# A nanobody against a poppy pentatricopeptide-repeat surface

The starting design is a 118-residue nanobody (VHH) with no reliably predicted position on its target, the pentacotripeptide-repeat region of a PRORP domain-containing protein from Papaver somniferum. All the structures and outcomes described here come from computation, and none has been measured experimentally.

Target sequence: MSKWNCKPNVVSYSAIIDSLCKGGLVDEALVVFSEMHRDLSVVPNVVVYTSLINGLCNSGRLIEVKRLFDDMVSRRISADVKTYNCMIHGHCLHGEQEEARRYLD

Starting nanobody: QVQLVESGGGLVRPGGSLRLSCAASGSLGMIANVGWYRQAPGKQRELVARINLAGSTNYADSVKGRFTISRDNAKNAVYLQMNSLKPEDTAVYYCNAEDLLEPGREYWGQGTQVTVSS

Co-folded model of the target and the binder:
């Protein structure tokens, strides 16, 4: 009996995380992200971080957005325009206008 | 920094119940696993129960069916319901949290004493 032991790659993790975030299941997405973090053969990319940040921003979980953004920067993953726009919009919607201004730079 | 504070310990007769609470400063959403450990005098600290962000649980064999762990991320709280308590459950119970972004980084509470005796 042949058995395919396919390890998730970054594309597979990204698709799962994005689907969970769009479904409003951000905590489940974070569990998958933690599994991705532990898998030394896979490195998160900007797509994974953007999906998570968007989900957290839409849920008003801005402290977690900050921590995740700092993690992305510490790993030398450059935020794209979509990521910055999500962070600006989320902070403005939830009353943190000074933090939103920092992302305009 | 996540700071953990346990409460709910005390003295109870065998067969009784207690509910432990663990309050966290900071967001539990950046914490991958939260759990309860216990340490009796002269013994090694041992896992009692663990729960992840999505609600999946793991229990020590010695407490299965008697203890229930639950997690409320909105309230930054973790609970341990302890039923059918036995003298061998006597220990200091510690809340523990594992950081999601830095695997291997853990936070510990100061512990709460549970004493089961007649």
């Amino acid at each position: 009996m042949s058995k395919w032991n396919c390890k998730p790659n970054v594309v597979s993790y990204s698709a799962i995380i994005d689907s969970l975030c769009k479904g409003g299941l951000v905590d489940e997405a974070l569990v998958v992200f933690s599994e991705m973090h532990r898998d030394l053969s896979v490195v998160p990319n900007v797509v994974v971080y953007t999906s998570l940040i968007n989900g957290l921003c839409n849920s008003g979980r801005l402290i977690e957005v900050k921590r995740l953004f700092d993690d992305m920067v510490s790993r030398r993953i450059s935020a794209d325009v979509k990521t910055y726009n999500c962070m600006i919009h989320g902070h403005c919607l939830h009353g943190e206008q000074e933090e939103a201004r920092r992302y305009l730079d | 920094q996540v700071q953990l504070v346990e409460s709910g310990g005390g003295l109870v007769r065998p067969g009784g119940s207690l509910r432990l609470s663990c309050a966290a400063s900071g967001s539990l959403g950046m914490i991958a696993n939260v759990g309860w450990y216990r340490q009796a005098p002269g013994k090694q600290r041992e896992l009692v129960a663990r729960i992840n962000l999505a609600g999946s649980t793991n229990y020590a064999d010695s407490v299965k069916g008697r203890f229930t762990i639950s997690r409320d991320n909105a309230k930054n709280a973790v609970y341990l319901q302890m039923n059918s308590l036995k003298p061998e459950d006597t220990a200091v119970y510690y809340c523990n949290a594992e950081d999601l972004l830095e695997p291997g980084r853990e936070y510990w509470g100061q512990g709460t004493q549970v004493t089961v005796s007649s």

Residues are numbered sequentially along each chain, without an antibody numbering scheme. Each variant is made from the best design so far, called the template, and is compared with it.

## The CDR loops

The first replacement is L53R in CDR2. With the template's position uncertain, the leucine has no contacts we can assign. The variant ranks about the same, and the template is kept. R53 is modelled in a salt bridge with target D27 and against target L30, but it also lies near target R61, whose positive charge may offset some of the benefit.

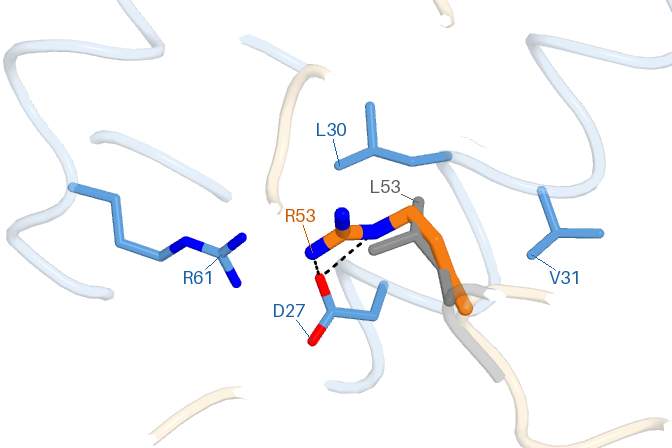
L53R is shown with the old side chain in gray, the new one in orange, and target D27, L30, V31 and R61 in blue. Here and below, any dashes link polar atoms that lie close in one sampled model; the text counts only contacts that most of the models share.

G26Y/E98W puts aromatic side chains into CDR1 and CDR3, again at positions with no assignable partners. This variant ranks lower. It has no dependable placement either, so contacts cannot explain the loss or tell us which replacement causes it.

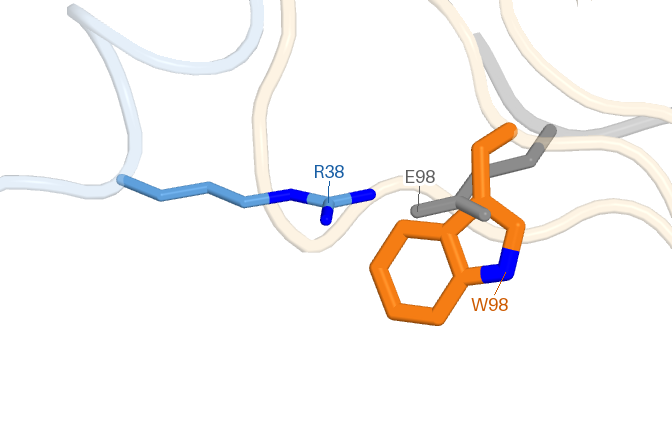
E98W is shown beside target R38.

N33E/P103L adds a negative charge to CDR1 and removes a proline from CDR3, where neither original residue has defined contacts. Predicted binding is essentially unchanged, and the pair is set aside. Neither E33 nor L103 of the nanobody touches the target consistently, which may be why so little happens.

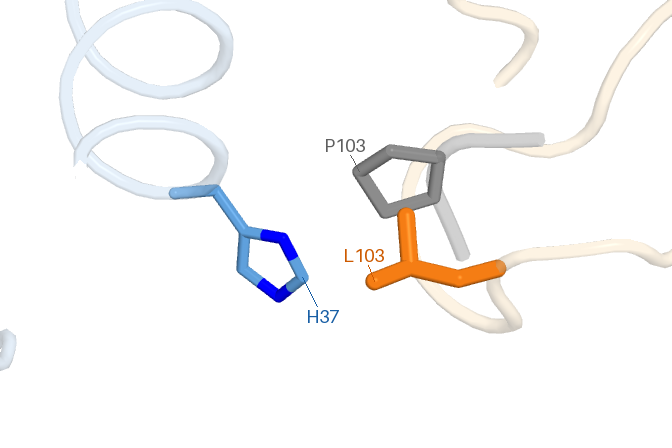
P103L is shown beside target H37.

L101F exchanges a CDR3 leucine, also without known partners, for an aromatic ring. The variant comes out ahead in the prediction and becomes the template. The nanobody now has a defined position, with F101 lying against target F33, R67, L68 and D71 and its backbone hydrogen-bonded to target R75. This site offers two hydrophobic side chains, flanked by the carbon portions of charged ones. A broad, flat ring probably fills it well enough to anchor the loop.

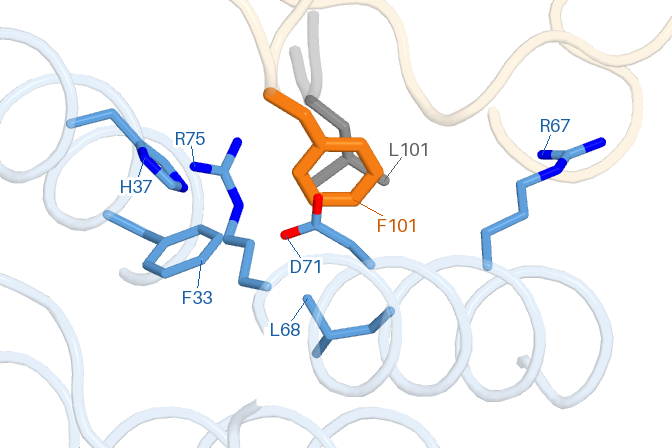
L101F is shown among target F33, H37, R67, L68, D71 and R75.

## Around target L30, R67 and H37

L53R is now made on the F101 template, where the leucine rests on target L30 and V31. Predicted binding is sharply reduced. The variant can no longer be placed with confidence, so there are no arginine contacts to inspect. Since the same replacement is neutral in the starting design, its effect seems to depend on the rest of the interface, which here may need the leucine's hydrophobic contact.

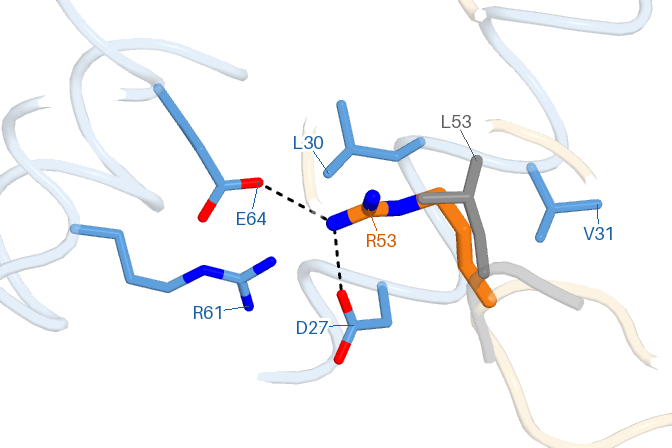
L53R is shown with target D27, L30, V31, R61 and E64.

G29E gives a side chain to a CDR1 glycine whose backbone hydrogen-bonds to target R67. The variant ranks far lower and loses its defined position. An acid near an arginine looks attractive, but target E64 is also in the neighbourhood. Charge repulsion, crowding or the loss of glycine's backbone freedom could each be responsible.

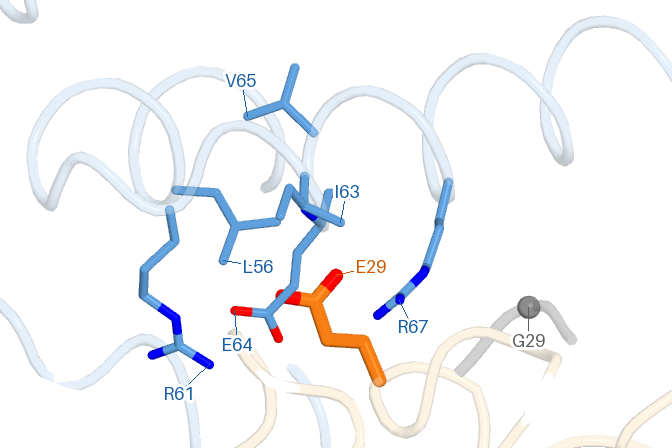
G29E is laid onto the earlier design's pose, with target L56, R61, I63, E64, V65 and R67 drawn.

Next door, M30Y replaces a methionine that lies across target L30, E64 and R67. It comes out far behind, with no reliable docking. Methionine can bend to follow the surface of neighbouring helices, and a rigid, wider tyrosine may be unable to do so.

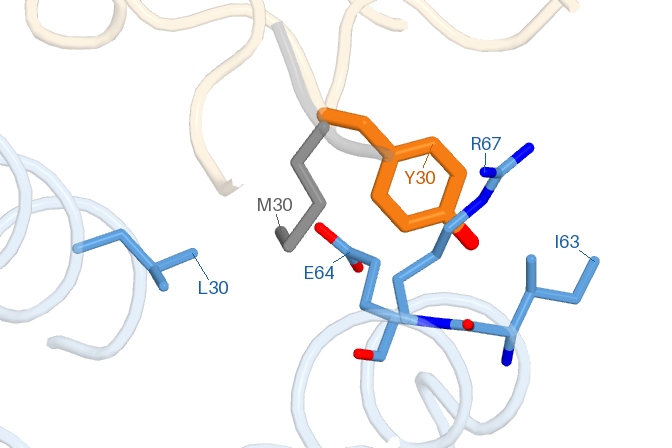
M30Y is shown with target L30, I63, E64 and R67.

P103L, this time alone, changes a CDR3 proline that sits against target H37. Predicted binding falls steeply and the placement becomes uncertain, so the template still carries only L101F. Proline may hold the loop in a shape that presents F101. That would fit the neutral result of N33E/P103L in the starting design, which has no settled arrangement to disturb.

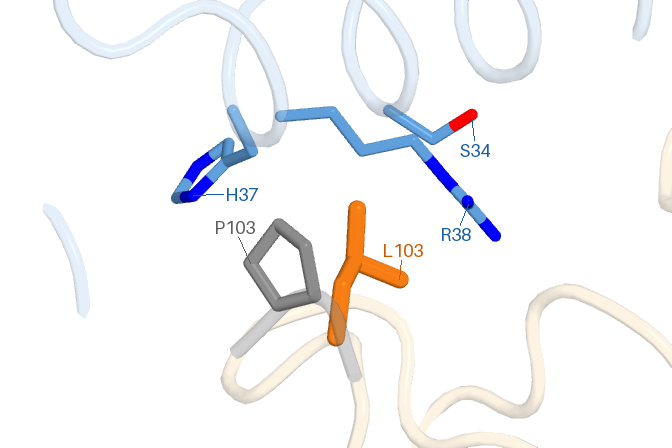
P103L is shown with target S34, H37 and R38.

## Facing target S34

A32L/N52Q enlarges one residue in CDR1 and one in CDR2, neither of which makes a consistent contact with the target. The pair ranks higher, and both replacements pass into the template. Nanobody L32 reaches target S34, and nanobody L100 gains a contact with target L30, while Q52 still has no regular partner. The contacts point toward the leucine filling a gap, although this variant alone cannot separate the two replacements.

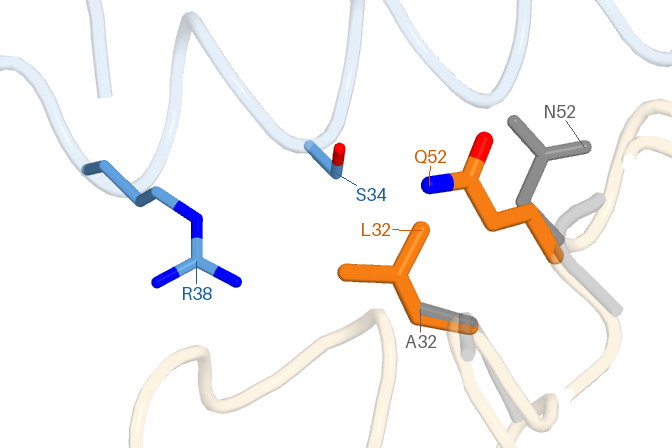
A32L and N52Q are shown with target S34 and R38.

L32A takes that leucine off target S34 while leaving Q52 in place. The variant ranks much lower and has no trustworthy position on the target. The leucine therefore matters in this template, probably because a methyl group is too short to span the gap. Q52 does not sustain the gain by itself, and whether it adds anything alongside L32 remains open.

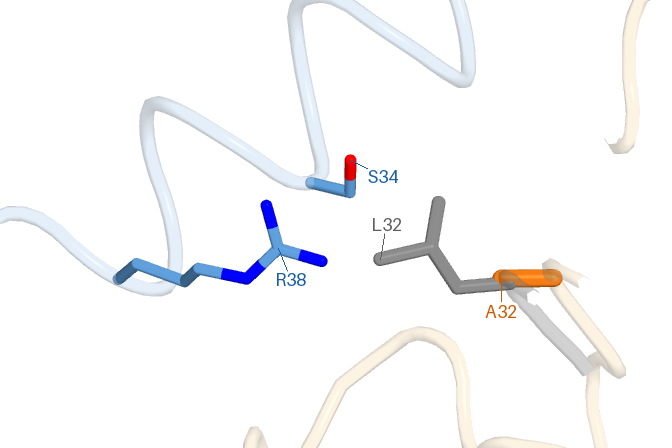
L32A is shown with target S34 and R38.

## Between target D27 and E64

L53R returns on the template carrying L32, Q52 and F101, where L53 still touches target L30 and V31. Predicted binding is improved, and the arginine is carried forward. R53 lies along target D27 and L30 and forms salt bridges with both D27 and E64, despite the nearby like charge of target R61. Elsewhere, nanobody L32 picks up target V31, and nanobody A54 loses its contact with target D27.

The same replacement has thus been neutral, strongly unfavourable and favourable in three backgrounds. A plausible reading is that L32 can now take over the packing against target V31, leaving position 53 free to pair with the two acids.

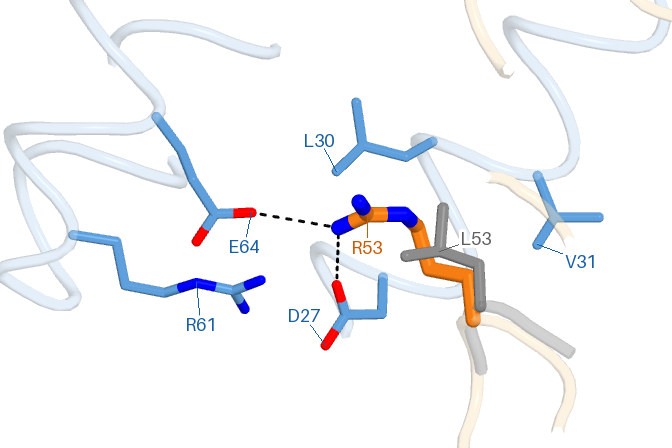
L53R is shown among target D27, L30, V31, R61 and E64.

R53A cuts back the arginine that bridges target D27 and E64 and leans on target L30. The variant comes out far behind in the prediction, and its docking is no longer well defined. Alanine offers neither arginine's charge nor leucine's hydrophobic surface, so it presumably leaves this end of the interface unsupported.

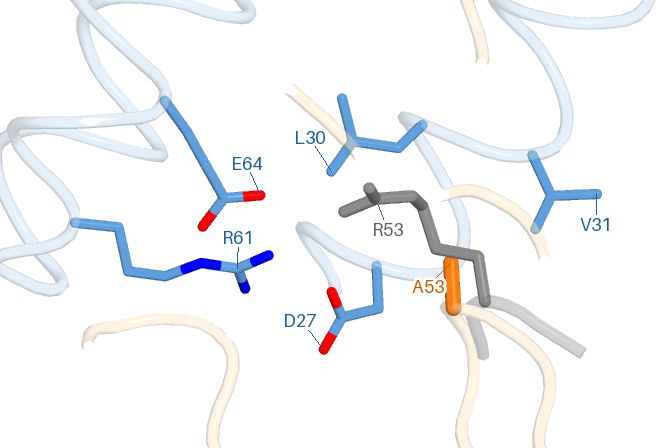
R53A is shown with target D27, L30, V31, R61 and E64.

## Across the helical face

L32F/G104D puts a ring in place of the leucine on target V31 and S34, and an acid in place of a CDR3 glycine with no lasting contact. Predicted binding is greatly reduced, and no clear placement emerges. Phenylalanine may be too bulky for the space, or aspartate may disturb the CDR3 backbone. The two effects cannot be told apart here.

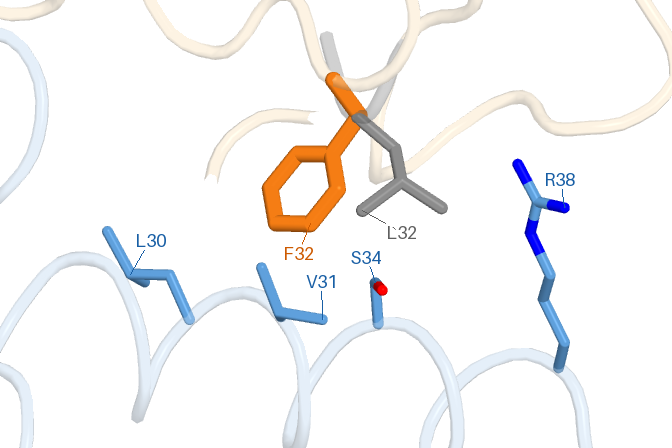
L32F is shown with target L30, V31, S34 and R38.

T57P/F101L changes a CDR2 threonine that has no regular partner, along with the phenylalanine seated on target F33, R67, L68 and D71. This variant ranks lower. L101 keeps target F33 and D71 and the backbone hydrogen bond to R75, but no longer reaches R67 or L68. The nanobody's framework residues N73 and A74 lose their backbone hydrogen bonds to target R67, and its L100 comes off target F33. New contacts from nanobody Q52 to target V31 and from A54 to target D27 apparently do not compensate. The smaller side chain at 101 is the likely cause, though the proline may contribute.

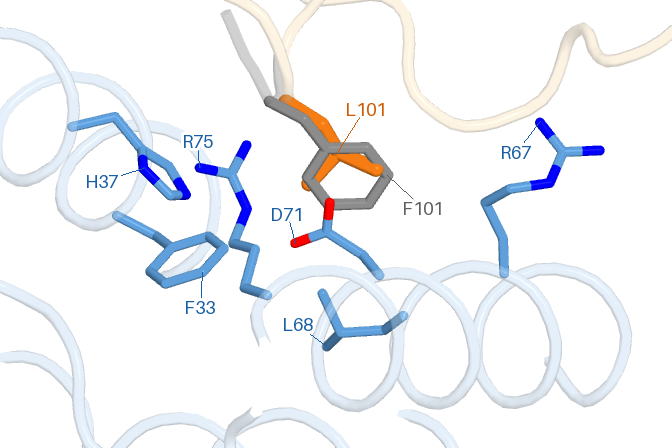
F101L is shown among target F33, H37, R67, L68, D71 and R75.

L32V/P103T shortens the leucine on target V31 and S34 and replaces the proline, which by now touches target S34, H37 and R38. The pair falls far behind the template and cannot be docked reliably. Valine may lack the reach and threonine may loosen CDR3. Both ideas fit the earlier single replacements at these positions, but neither is isolated here.

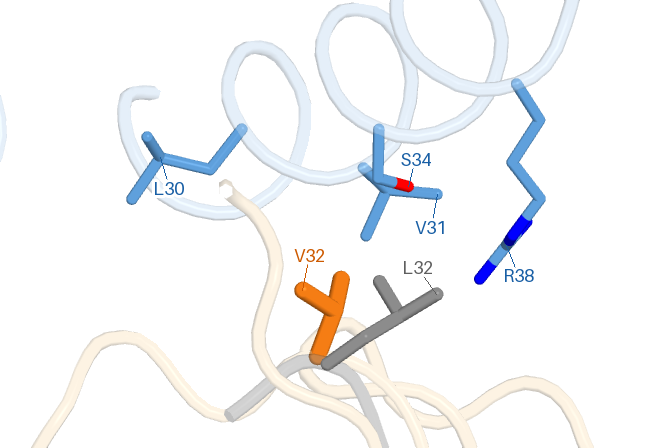
L32V is shown with target L30, V31, S34 and R38.

R53K keeps the positive charge of the arginine that pairs with target D27 and E64. The variant ranks far lower. Lysine still lies against target D27 and L30, and near R61, but forms a salt bridge only with E64. Nanobody A54 regains target D27, while the N73 and A74 hydrogen bonds to target R67 and the contact of P103 with target S34 disappear. Arginine's broad guanidinium group can probably engage both acids in a way that lysine's single amino group cannot.

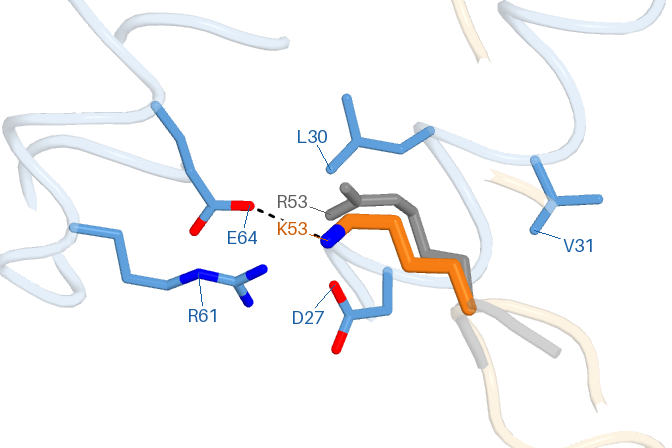
R53K is shown with target D27, L30, V31, R61 and E64.

## Along target R67 to R75

F101L, now alone, removes the ring from target F33, R67, L68 and D71. Predicted binding is reduced. The leucine retains only target D71 and the backbone hydrogen bond to R75. Once more, the framework hydrogen bonds to target R67 and the contact of nanobody L100 with target F33 are lost. These losses therefore do not require T57P, and they suggest that the ring helps seat the surrounding interface as well as filling its own site.

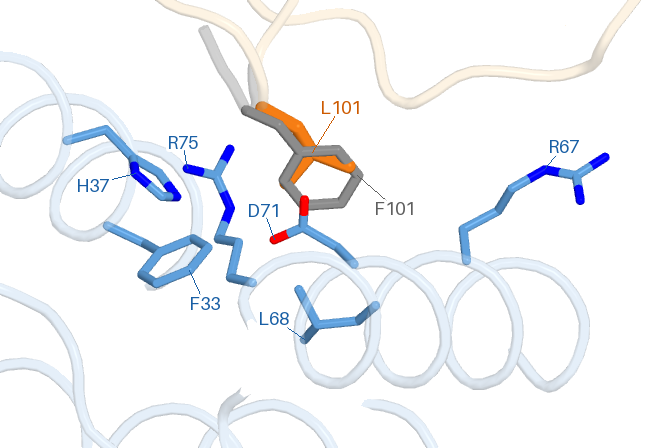
F101L is shown with target F33, H37, R67, L68, D71 and R75.

G29F/E102F introduces rings at two nanobody positions that only graze the target, G29 at target R67 and E102 at target R75. The variant comes out far behind, without a settled position, and the template stands. The loss fits the earlier sign that position 29 prefers glycine, though removing an acid near target R75 could also cost something. A residue with little contact is not necessarily a place with room to grow.

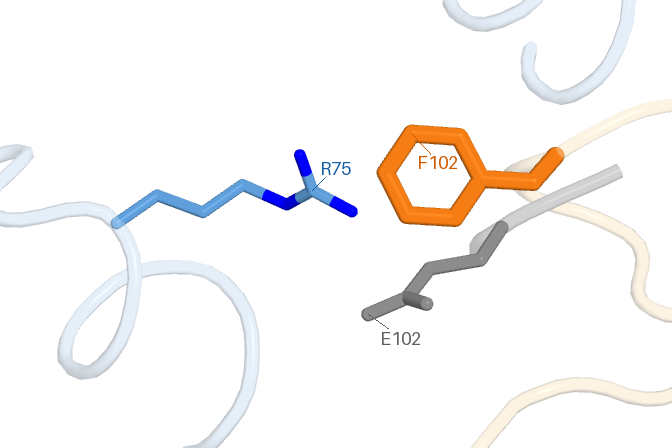
E102F is laid onto the earlier design's pose, with target R75 drawn.

## The interface as a whole

The best design is A32L/N52Q/L53R/L101F. It ranks far higher than the starting nanobody, and its interface is predicted with moderate confidence.

Final nanobody: QVQLVESGGGLVRPGGSLRLSCAASGSLGMILNVGWYRQAPGKQRELVARIQRAGSTNYADSVKGRFTISRDNAKNAVYLQMNSLKPEDTAVYYCNAEDLFEPGREYWGQGTQVTVSS

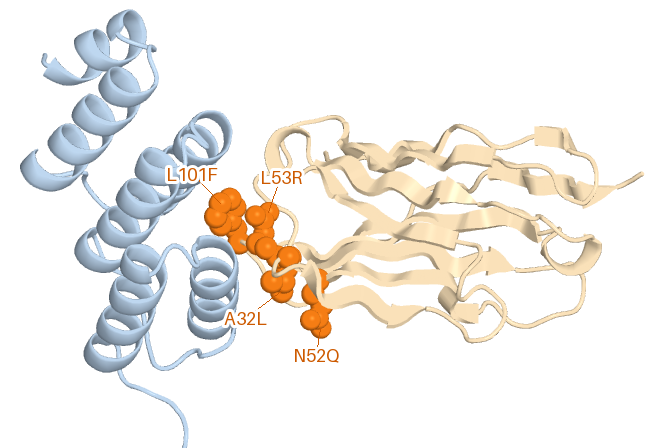
The whole final complex is shown with the target in pale blue, the nanobody in pale orange, and the side chains that differ from the start as orange spheres.

The predictions favor a binder that covers the hydrophobic patch formed by target L30, V31, F33 and L68 and pairs with the charges around it. Three nanobody positions have the clearest support. Position 101 does better with phenylalanine than leucine in the site between target F33 and L68. Position 32 favors a leucine that reaches target V31 and S34. Position 53 favors an arginine spanning target D27 and E64, a benefit seen only once the neighbouring packing is in place.

Around these, the predictions favor keeping the nanobody's glycine at 29, flexible methionine at 30 and proline at 103. The model also places nanobody L100 on target L30 and F33, A54 on target E28, and E98 in a salt bridge with target R38, with backbone hydrogen bonds from N73 and A74 to target R67. None of those five is tested alone.

The replacements to avoid are lysine or alanine at 53, alanine at 32, glutamate at 29, tyrosine at 30, and leucine at 101 or 103. Valine and phenylalanine at 32, phenylalanine at 29 and threonine at 103 also look unfavourable, although each appears only alongside another replacement.